Substitutions in a minibinder against a PaaI family thioesterase

The starting design is a 67-residue minibinder that lays a strand and a helix against its target, a PaaI family thioesterase from a Rhodocyclaceae bacterium.

Target: MHLIRASMPVIEHGRTEIHVPHWDGVEQQHGFVHGGVVGMIADSAAGYAAMTVVPATASVLTVEYKMNLVAPADGEKLIARGSVLRPGRTLIVTRAEVFAVTDTRETLCALMQQTIMVMHGKAEK

Starting design: MRFEVLDDDGNVIVTVDVEAIDGNPELVSVTVKVVDPEEFEGTPEELRMLMNGGFAFAVEEFVRAHQ

Modelled complex:
């Protein structure tokens, strides 16, 4: 995450935001952000949102997701907003939305729904 | 278009399906699935990296195929 200069300014119960500035290292050939980066920040935002609703002894594992890429990732930065749609002891359903931001204007460029398995294990150092 | 991420033994561990929405190759739907999460021998973070890498590769190949 730090290689793309991502930050996570919002961490709340069942809700996160990841911000990535638009710079040369995240651009593809046409000046848009790579689809792979869009996918990565959406997955991370949703995964961290799921972690906020599970016990500290549990971990989360994404087992499937569907993403719709619906507009170019074209802006001064990207914001990925992750949220828990259905918390659960074994499975959590999440959503992530990725916005391209110019000034104060946000344009939805990707939408993801994710199924996350809760791994109840022994947390040892 | 379907892409498969394999382990060293040739077992499929992740599938990635990429399709155009309404036949528009600039609007895509990508589905990423772990075939058998209980059988994966790596860490959760390693699996996430394989899924995200598979996603990125599949999207890039889909775009290339429509040029």
């Amino acid at each position: 995450m730090h290689l793309i200069r991502a930050s996570m300014p919002v961490i709340e119960h069942g809700r996160t935001e990841i911000h990535v500035p638009h710079w040369d290292g995240v651009e593809q050939q046409h000046g848009f952000v790579h689809g792979g980066v869009v996918g990565m920040i959406a997955d991370s935002a949703a995964g961290y949102a799921a972690m906020t609703v599970v016990p500290a002894t549990a971990s989360v594992l994404t087992v499937e997701y569907k993403m719709n890429l619906v507009a170019p990732a074209d802006g001064e930065k990207l914001i990925a907003r992750g949220s828990v749609l259905r918390p659960g002891r074994t499975l959590i359903v999440t959503r992530a939305e990725v916005f391209a931001v110019t000034d104060t204007r946000e344009t939805l460029c990707a939408l993801m729904q994710q199924t996350i398995m809760v791994m109840h294990g022994k947390a040892e150092k | 278009m379907r892409f498969e991420v394999l382990d060293d033994d040739g077992n499929v561990i992740v599938t990635v399906d990429v399709e155009a929405i309404d036949g528009n190759p600039e609007l895509v739907s990508v589905t990423v699935k772990v075939v058998d999460p209980e059988e994966f021998e790596g860490t959760p973070e390693e699996l996430r990296m394989l899924m995200n890498g598979g996603f990125a590769f599949a999207v890039e190949e889909f775009v290339r195929a429509h040029q």

All structures and effects on binding are a prediction model's estimates, presumably reasonable but not measured.

The binder's third strand pairs with a target strand: V28, V30, V32 and V34 form backbone hydrogen bonds with target L69, M67, Y65 and V63, respectively. The binder's first helix covers that target strand and reaches a target helix carrying G36, G39 and D43. Each variant is made from the reference, the best design so far, and all substitutions are in the binder.

1. L27A/V30L changes a loop leucine resting on target V70 and a strand valine paired with target M67. Predicted affinity is essentially unchanged, and the reference stays. A27 only grazes the target, while L30 adds packing against target L69, so a loss and a gain may cancel.

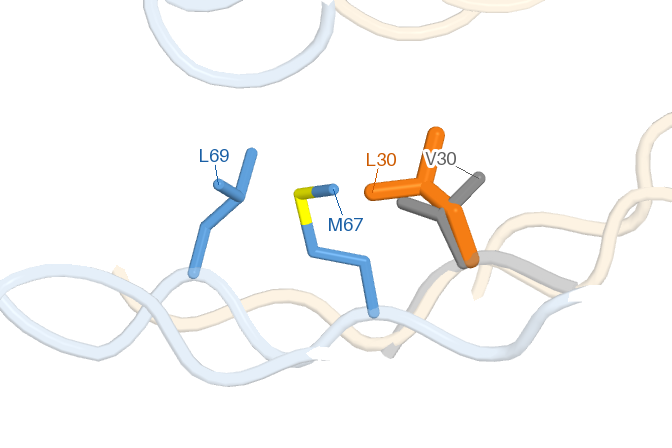
V30L beside target M67 and L69, with the old side chain gray, the new one orange and target residues blue. Each close-up shows one of several predicted models, with close polar atoms joined by dashes; a bond that most other predictions lack is treated as absent in the text.

2. V28F/S29N alters strand residues that pack against target L69 and hydrogen-bond to target N68, respectively. The variant scores level with the reference and is not kept. Both interactions persist, and added contact between N29 and target K66 brings no evident benefit.

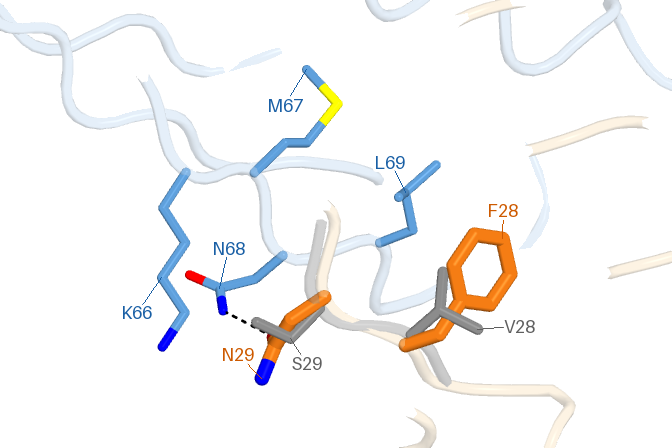
V28F/S29N with target K66, M67, N68 and L69.

3. V32H/M51N replaces a strand valine and a helix methionine that both touch target Y65, the methionine also meeting target T62. The calculation strongly disfavors the pair and cannot place the binder reliably. Polar groups probably suit this hydrophobic patch poorly, though neither substitution can be singled out.

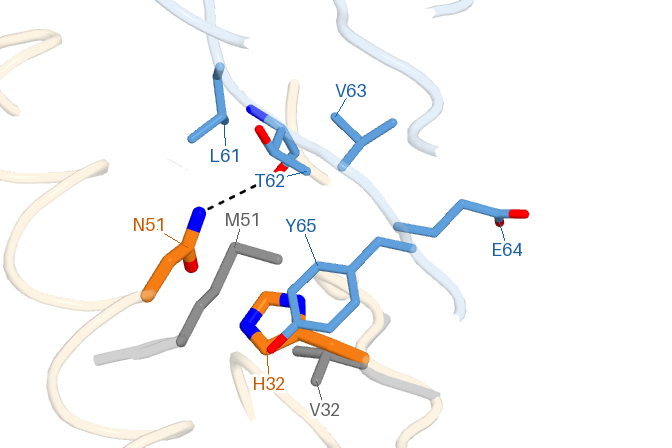
V32H/M51N with the target strand from L61 to Y65.

4. P37D/F55A changes a loop proline on target V63 and a helix phenylalanine lying against target G36, G39, Y65 and M67. Predicted affinity decreases. Both new residues make only marginal contact. Glycines leave room for a neighboring ring, and alanine probably leaves that space empty, although losing the proline may also matter.

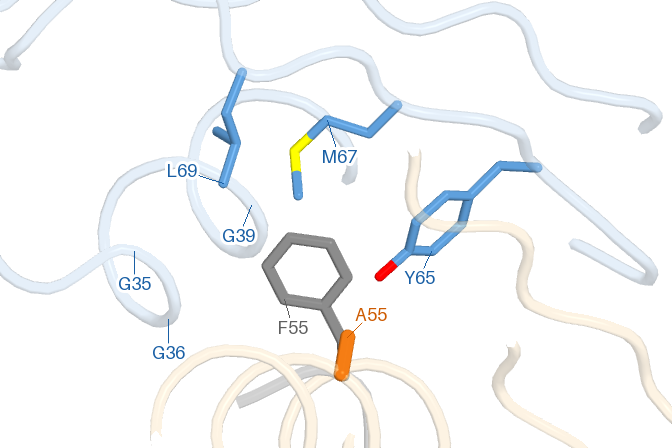
F55A with target G36, G39, Y65 and M67.

5. K33L/V34Y substitutes strand residues in contact with target E64 and V63, respectively. The variant scores below the reference. Y34 retains the valine's contacts, but L33 scarcely reaches target E64. Removing a positive charge beside that glutamate is one plausible cost.

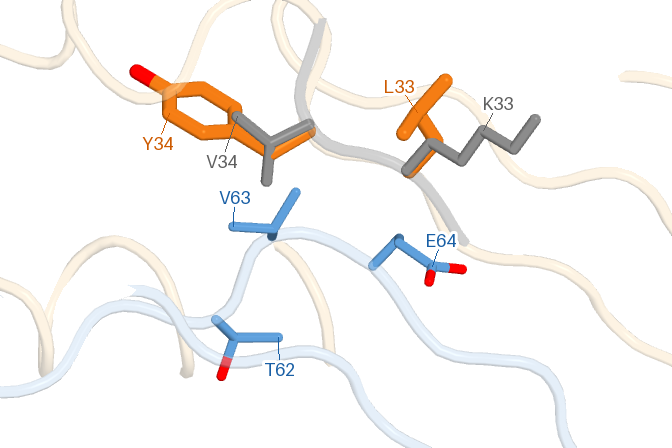
K33L/V34Y with target T62, V63 and E64.

6. L27F exchanges the loop leucine on target V70 for an aromatic residue. Predicted affinity increases, and this variant becomes the reference. F27 meets the same valine, perhaps covering it more fully with its broad ring. Elsewhere, binder E60 gains a hydrogen bond to target H34, while binder K33 loses its packing against target E64.

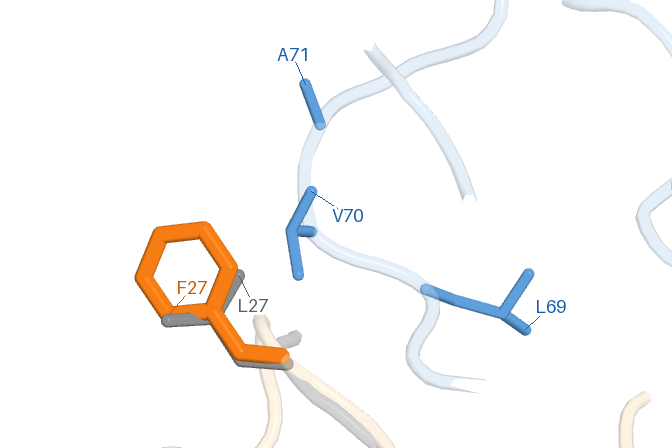
L27F with target L69, V70 and A71.

7. V28S/F55L changes the strand valine on target L69 and the helix ring, which now also reaches that leucine. By the model, the variant is less likely to bind. S28 keeps only the backbone pairing, and L55 misses target G36 and L69. Reduced hydrophobic coverage is the likely reason.

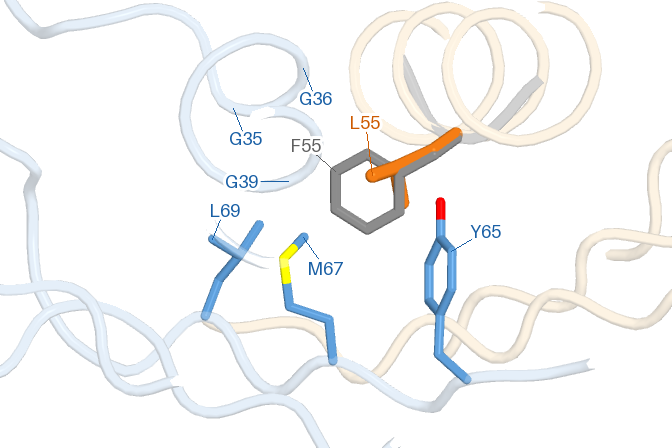
F55L with target G36, G39, Y65, M67 and L69.

8. I21V/F55I shortens a loop residue touching target N68 and again replaces the ring over the target glycines. Predicted affinity decreases sharply. V21 hardly meets target N68, I55 packs only against target Y65, and binder R48 and N52 lose their bonds to target D43. A β-branched residue at 55 may seat the helix poorly, but its effect is not isolated.

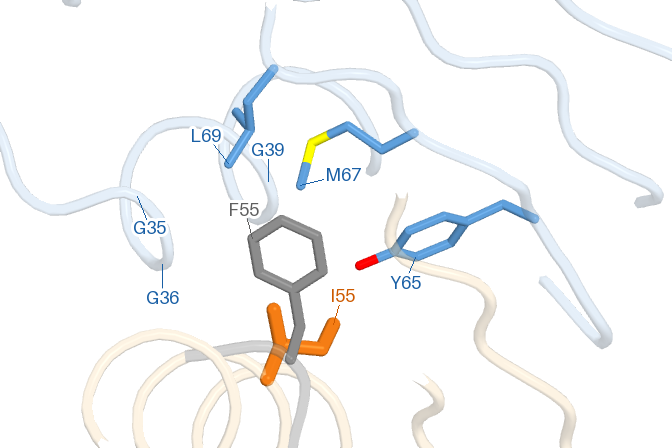
F55I with target G36, G39, Y65, M67 and L69.

9. S29L/P44V replaces a strand serine, now only brushing target K66 to N68, and a helix proline on target L61. The calculation disfavors this variant. L29 lies against target K66 and V44 still meets target L61, but binder R48 and N52 lose some contact with target D43. Proline may help position the start of the helix.

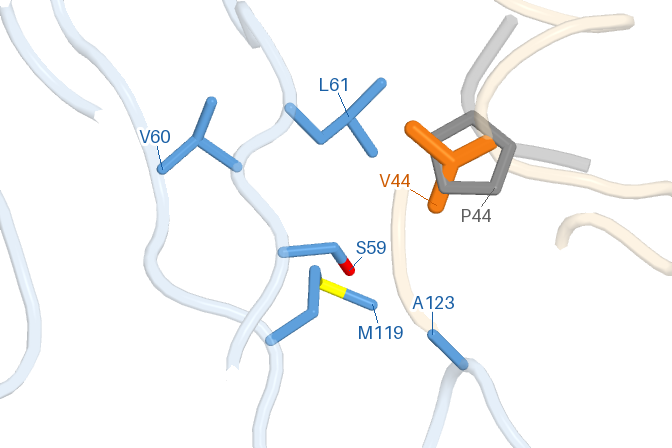
P44V with target S59, V60 and L61.

10. P37E/R48V changes the proline on target V63 and a helix arginine that forms a salt bridge with target D43 and a hydrogen bond with target S44. The result scores below the reference. E37 packs against target V63 and M117, but valine cannot supply the arginine's polar interactions, which may explain the decline.

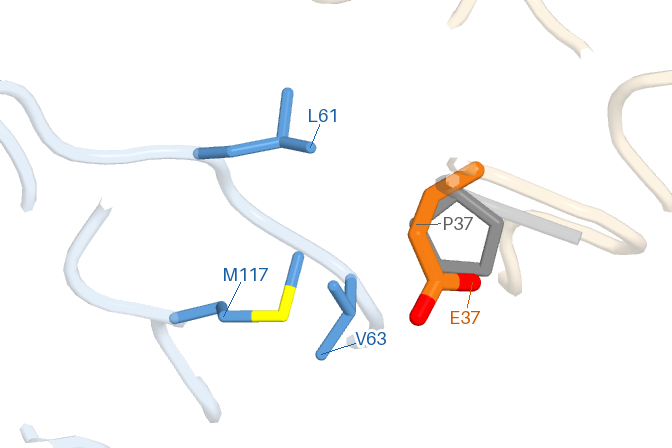
P37E with target L61, V63 and M117.

11. V30A/K33R alters the valine paired with target M67 and a lysine in slight contact with target V63 and E64. The calculation favors the pair, and both enter the reference. A30 preserves the backbone pairing, while R33 packs against target E64 and forms a salt bridge with it. That charge pairing is a plausible source of the gain, though it is not tested alone.

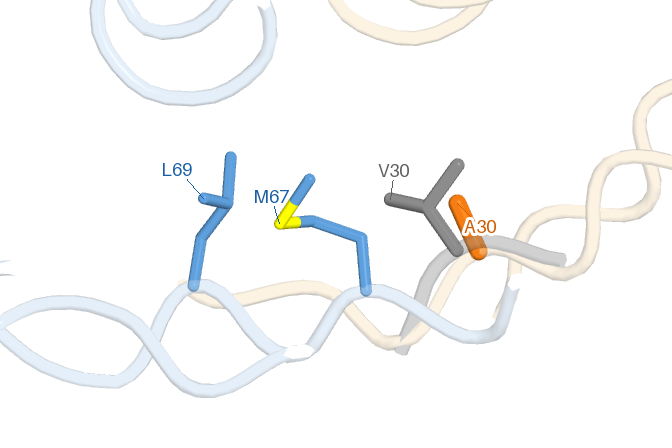
V30A with target M67 and L69.

12. A30Q puts a long polar side chain on the strand position paired with target M67. The variant scores far below the reference. The backbone bond survives, but binder F55 loses target L69, and binder N52 loses its hydrogen bond to target Y65. Glutamine may disturb the neighboring helix by bringing an amide into nonpolar surroundings.

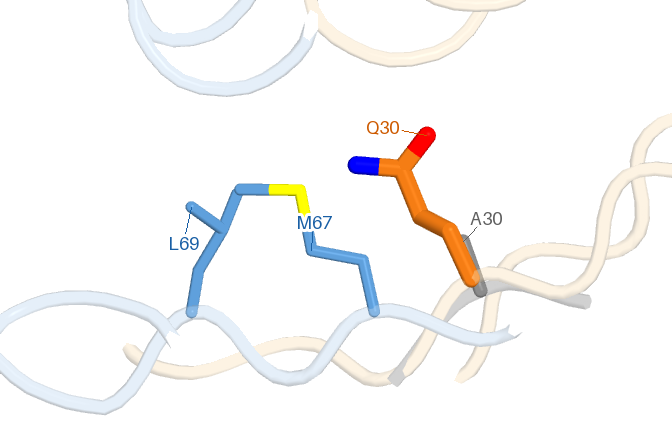
A30Q with target M67 and L69.

13. A30G removes the methyl group at the same position, opposite target M67. Predicted affinity decreases. Pairing again persists, but binder F55 no longer rests on target G36. Glycine probably makes the strand more flexible and gives nearby side chains less support.

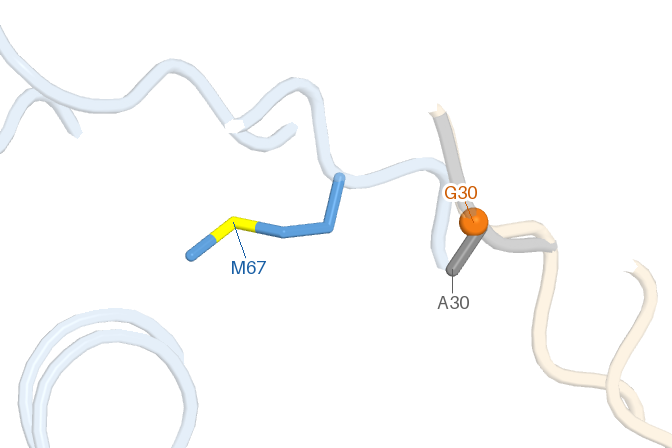
A30G with target M67.

14. A30S/M51E changes that alanine and the helix methionine lying across target T62, V63 and Y65. Binding becomes less likely, by the model. S30 stays paired, while E51 packs only against target T62 and sits near target D43. Repulsion between the carboxylates and lost hydrophobic contact could both contribute.

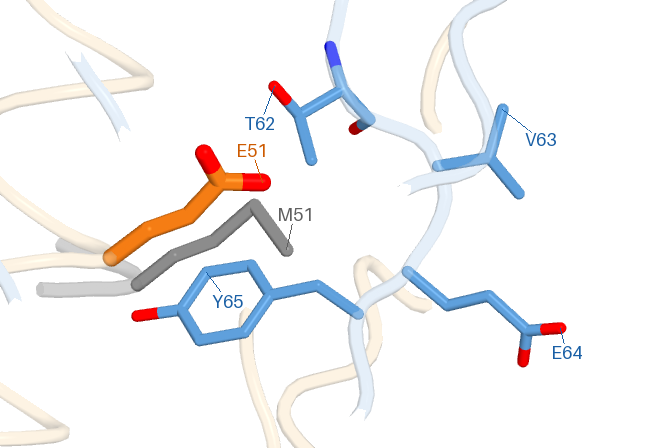
M51E with target T62, V63, E64 and Y65.

15. A56P replaces a helix alanine that just reaches target G36. It is strongly disfavored by the calculation. P56 packs against that glycine, but binder F55 loses target G36 and G39, and binder R48 loses its salt bridge to target D43. Proline lacks the amide hydrogen needed within a helix and probably distorts this one.

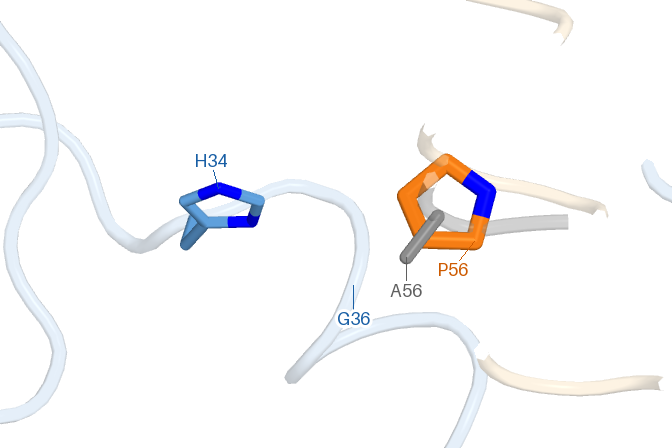
A56P with target H34 and G36.

16. A30V/V34L restores valine opposite target M67 and lengthens the strand residue on target V63. This variant scores above the reference and replaces it. Both backbone pairings remain, L34 spans target L61 and V63, and binder F40 also meets target L61. Fuller coverage of this hydrophobic patch may outweigh packing lost by binder F27 and M51, though either substitution could contribute.

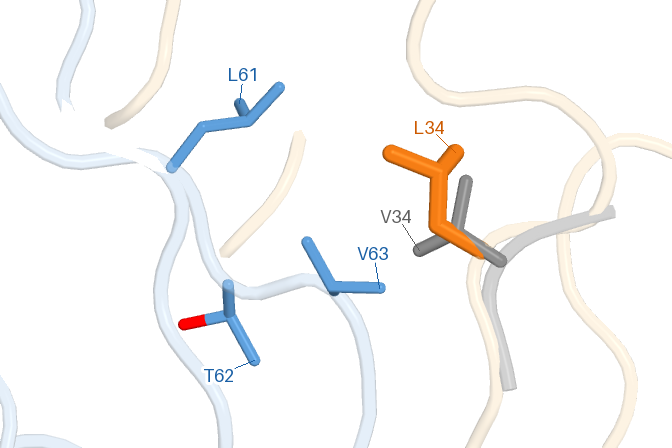
V34L with target L61, T62 and V63.

17. V30A/P37G trims the valine paired with target M67 and replaces the loop proline, now on target V63 and M117. Predicted affinity decreases. A30 keeps its backbone bond, but G37 makes no lasting contact. Since alanine at 30 appears in an earlier favored variant, the loss of proline's packing and rigidity is the likelier cause.

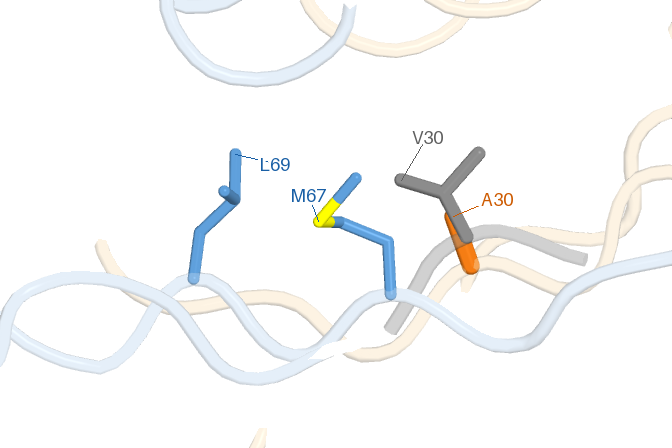
V30A beside target M67 and L69.

The best design is variant 16, which carries L27F/K33R/V34L relative to the start. It scores far above the starting design, and its interface is predicted with confidence.

Final design: MRFEVLDDDGNVIVTVDVEAIDGNPEFVSVTVRLVDPEEFEGTPEELRMLMNGGFAFAVEEFVRAHQ

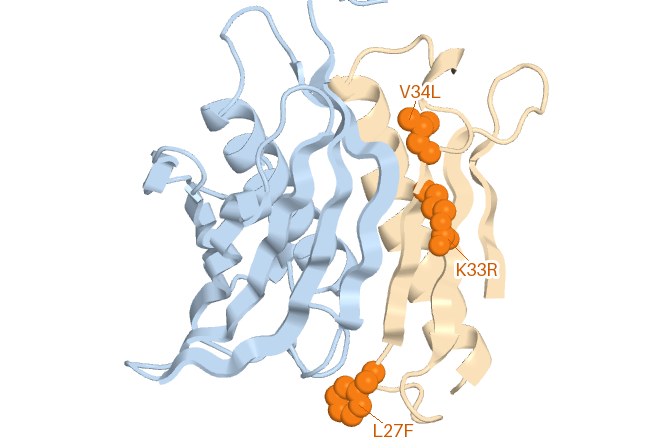
The final complex, with the target pale blue, the binder pale orange and the side chains of L27F/K33R/V34L as orange spheres.

For this target, the predictions favor a binder strand that pairs through positions 28, 30, 32 and 34 and carries nonpolar side chains there: valine serves at the first three, and leucine at 34 reaches target L61. They also favor phenylalanine at 27 against target V70, arginine at 33 beside target E64, and proline at 37 over target V63 and M117. On the binder helix, the preferred set includes F55 over target G36 and G39, a hydrophobic M51, and R48 near target D43, although that salt bridge is absent from the final model.

The predictions argue against glutamine or glycine at binder position 30 and proline at 56. Less directly, because the evidence comes from paired substitutions, they discourage smaller aliphatic residues at 55, polar residues at 28, 32 or 51, and removing the positive charges that face target D43 and E64.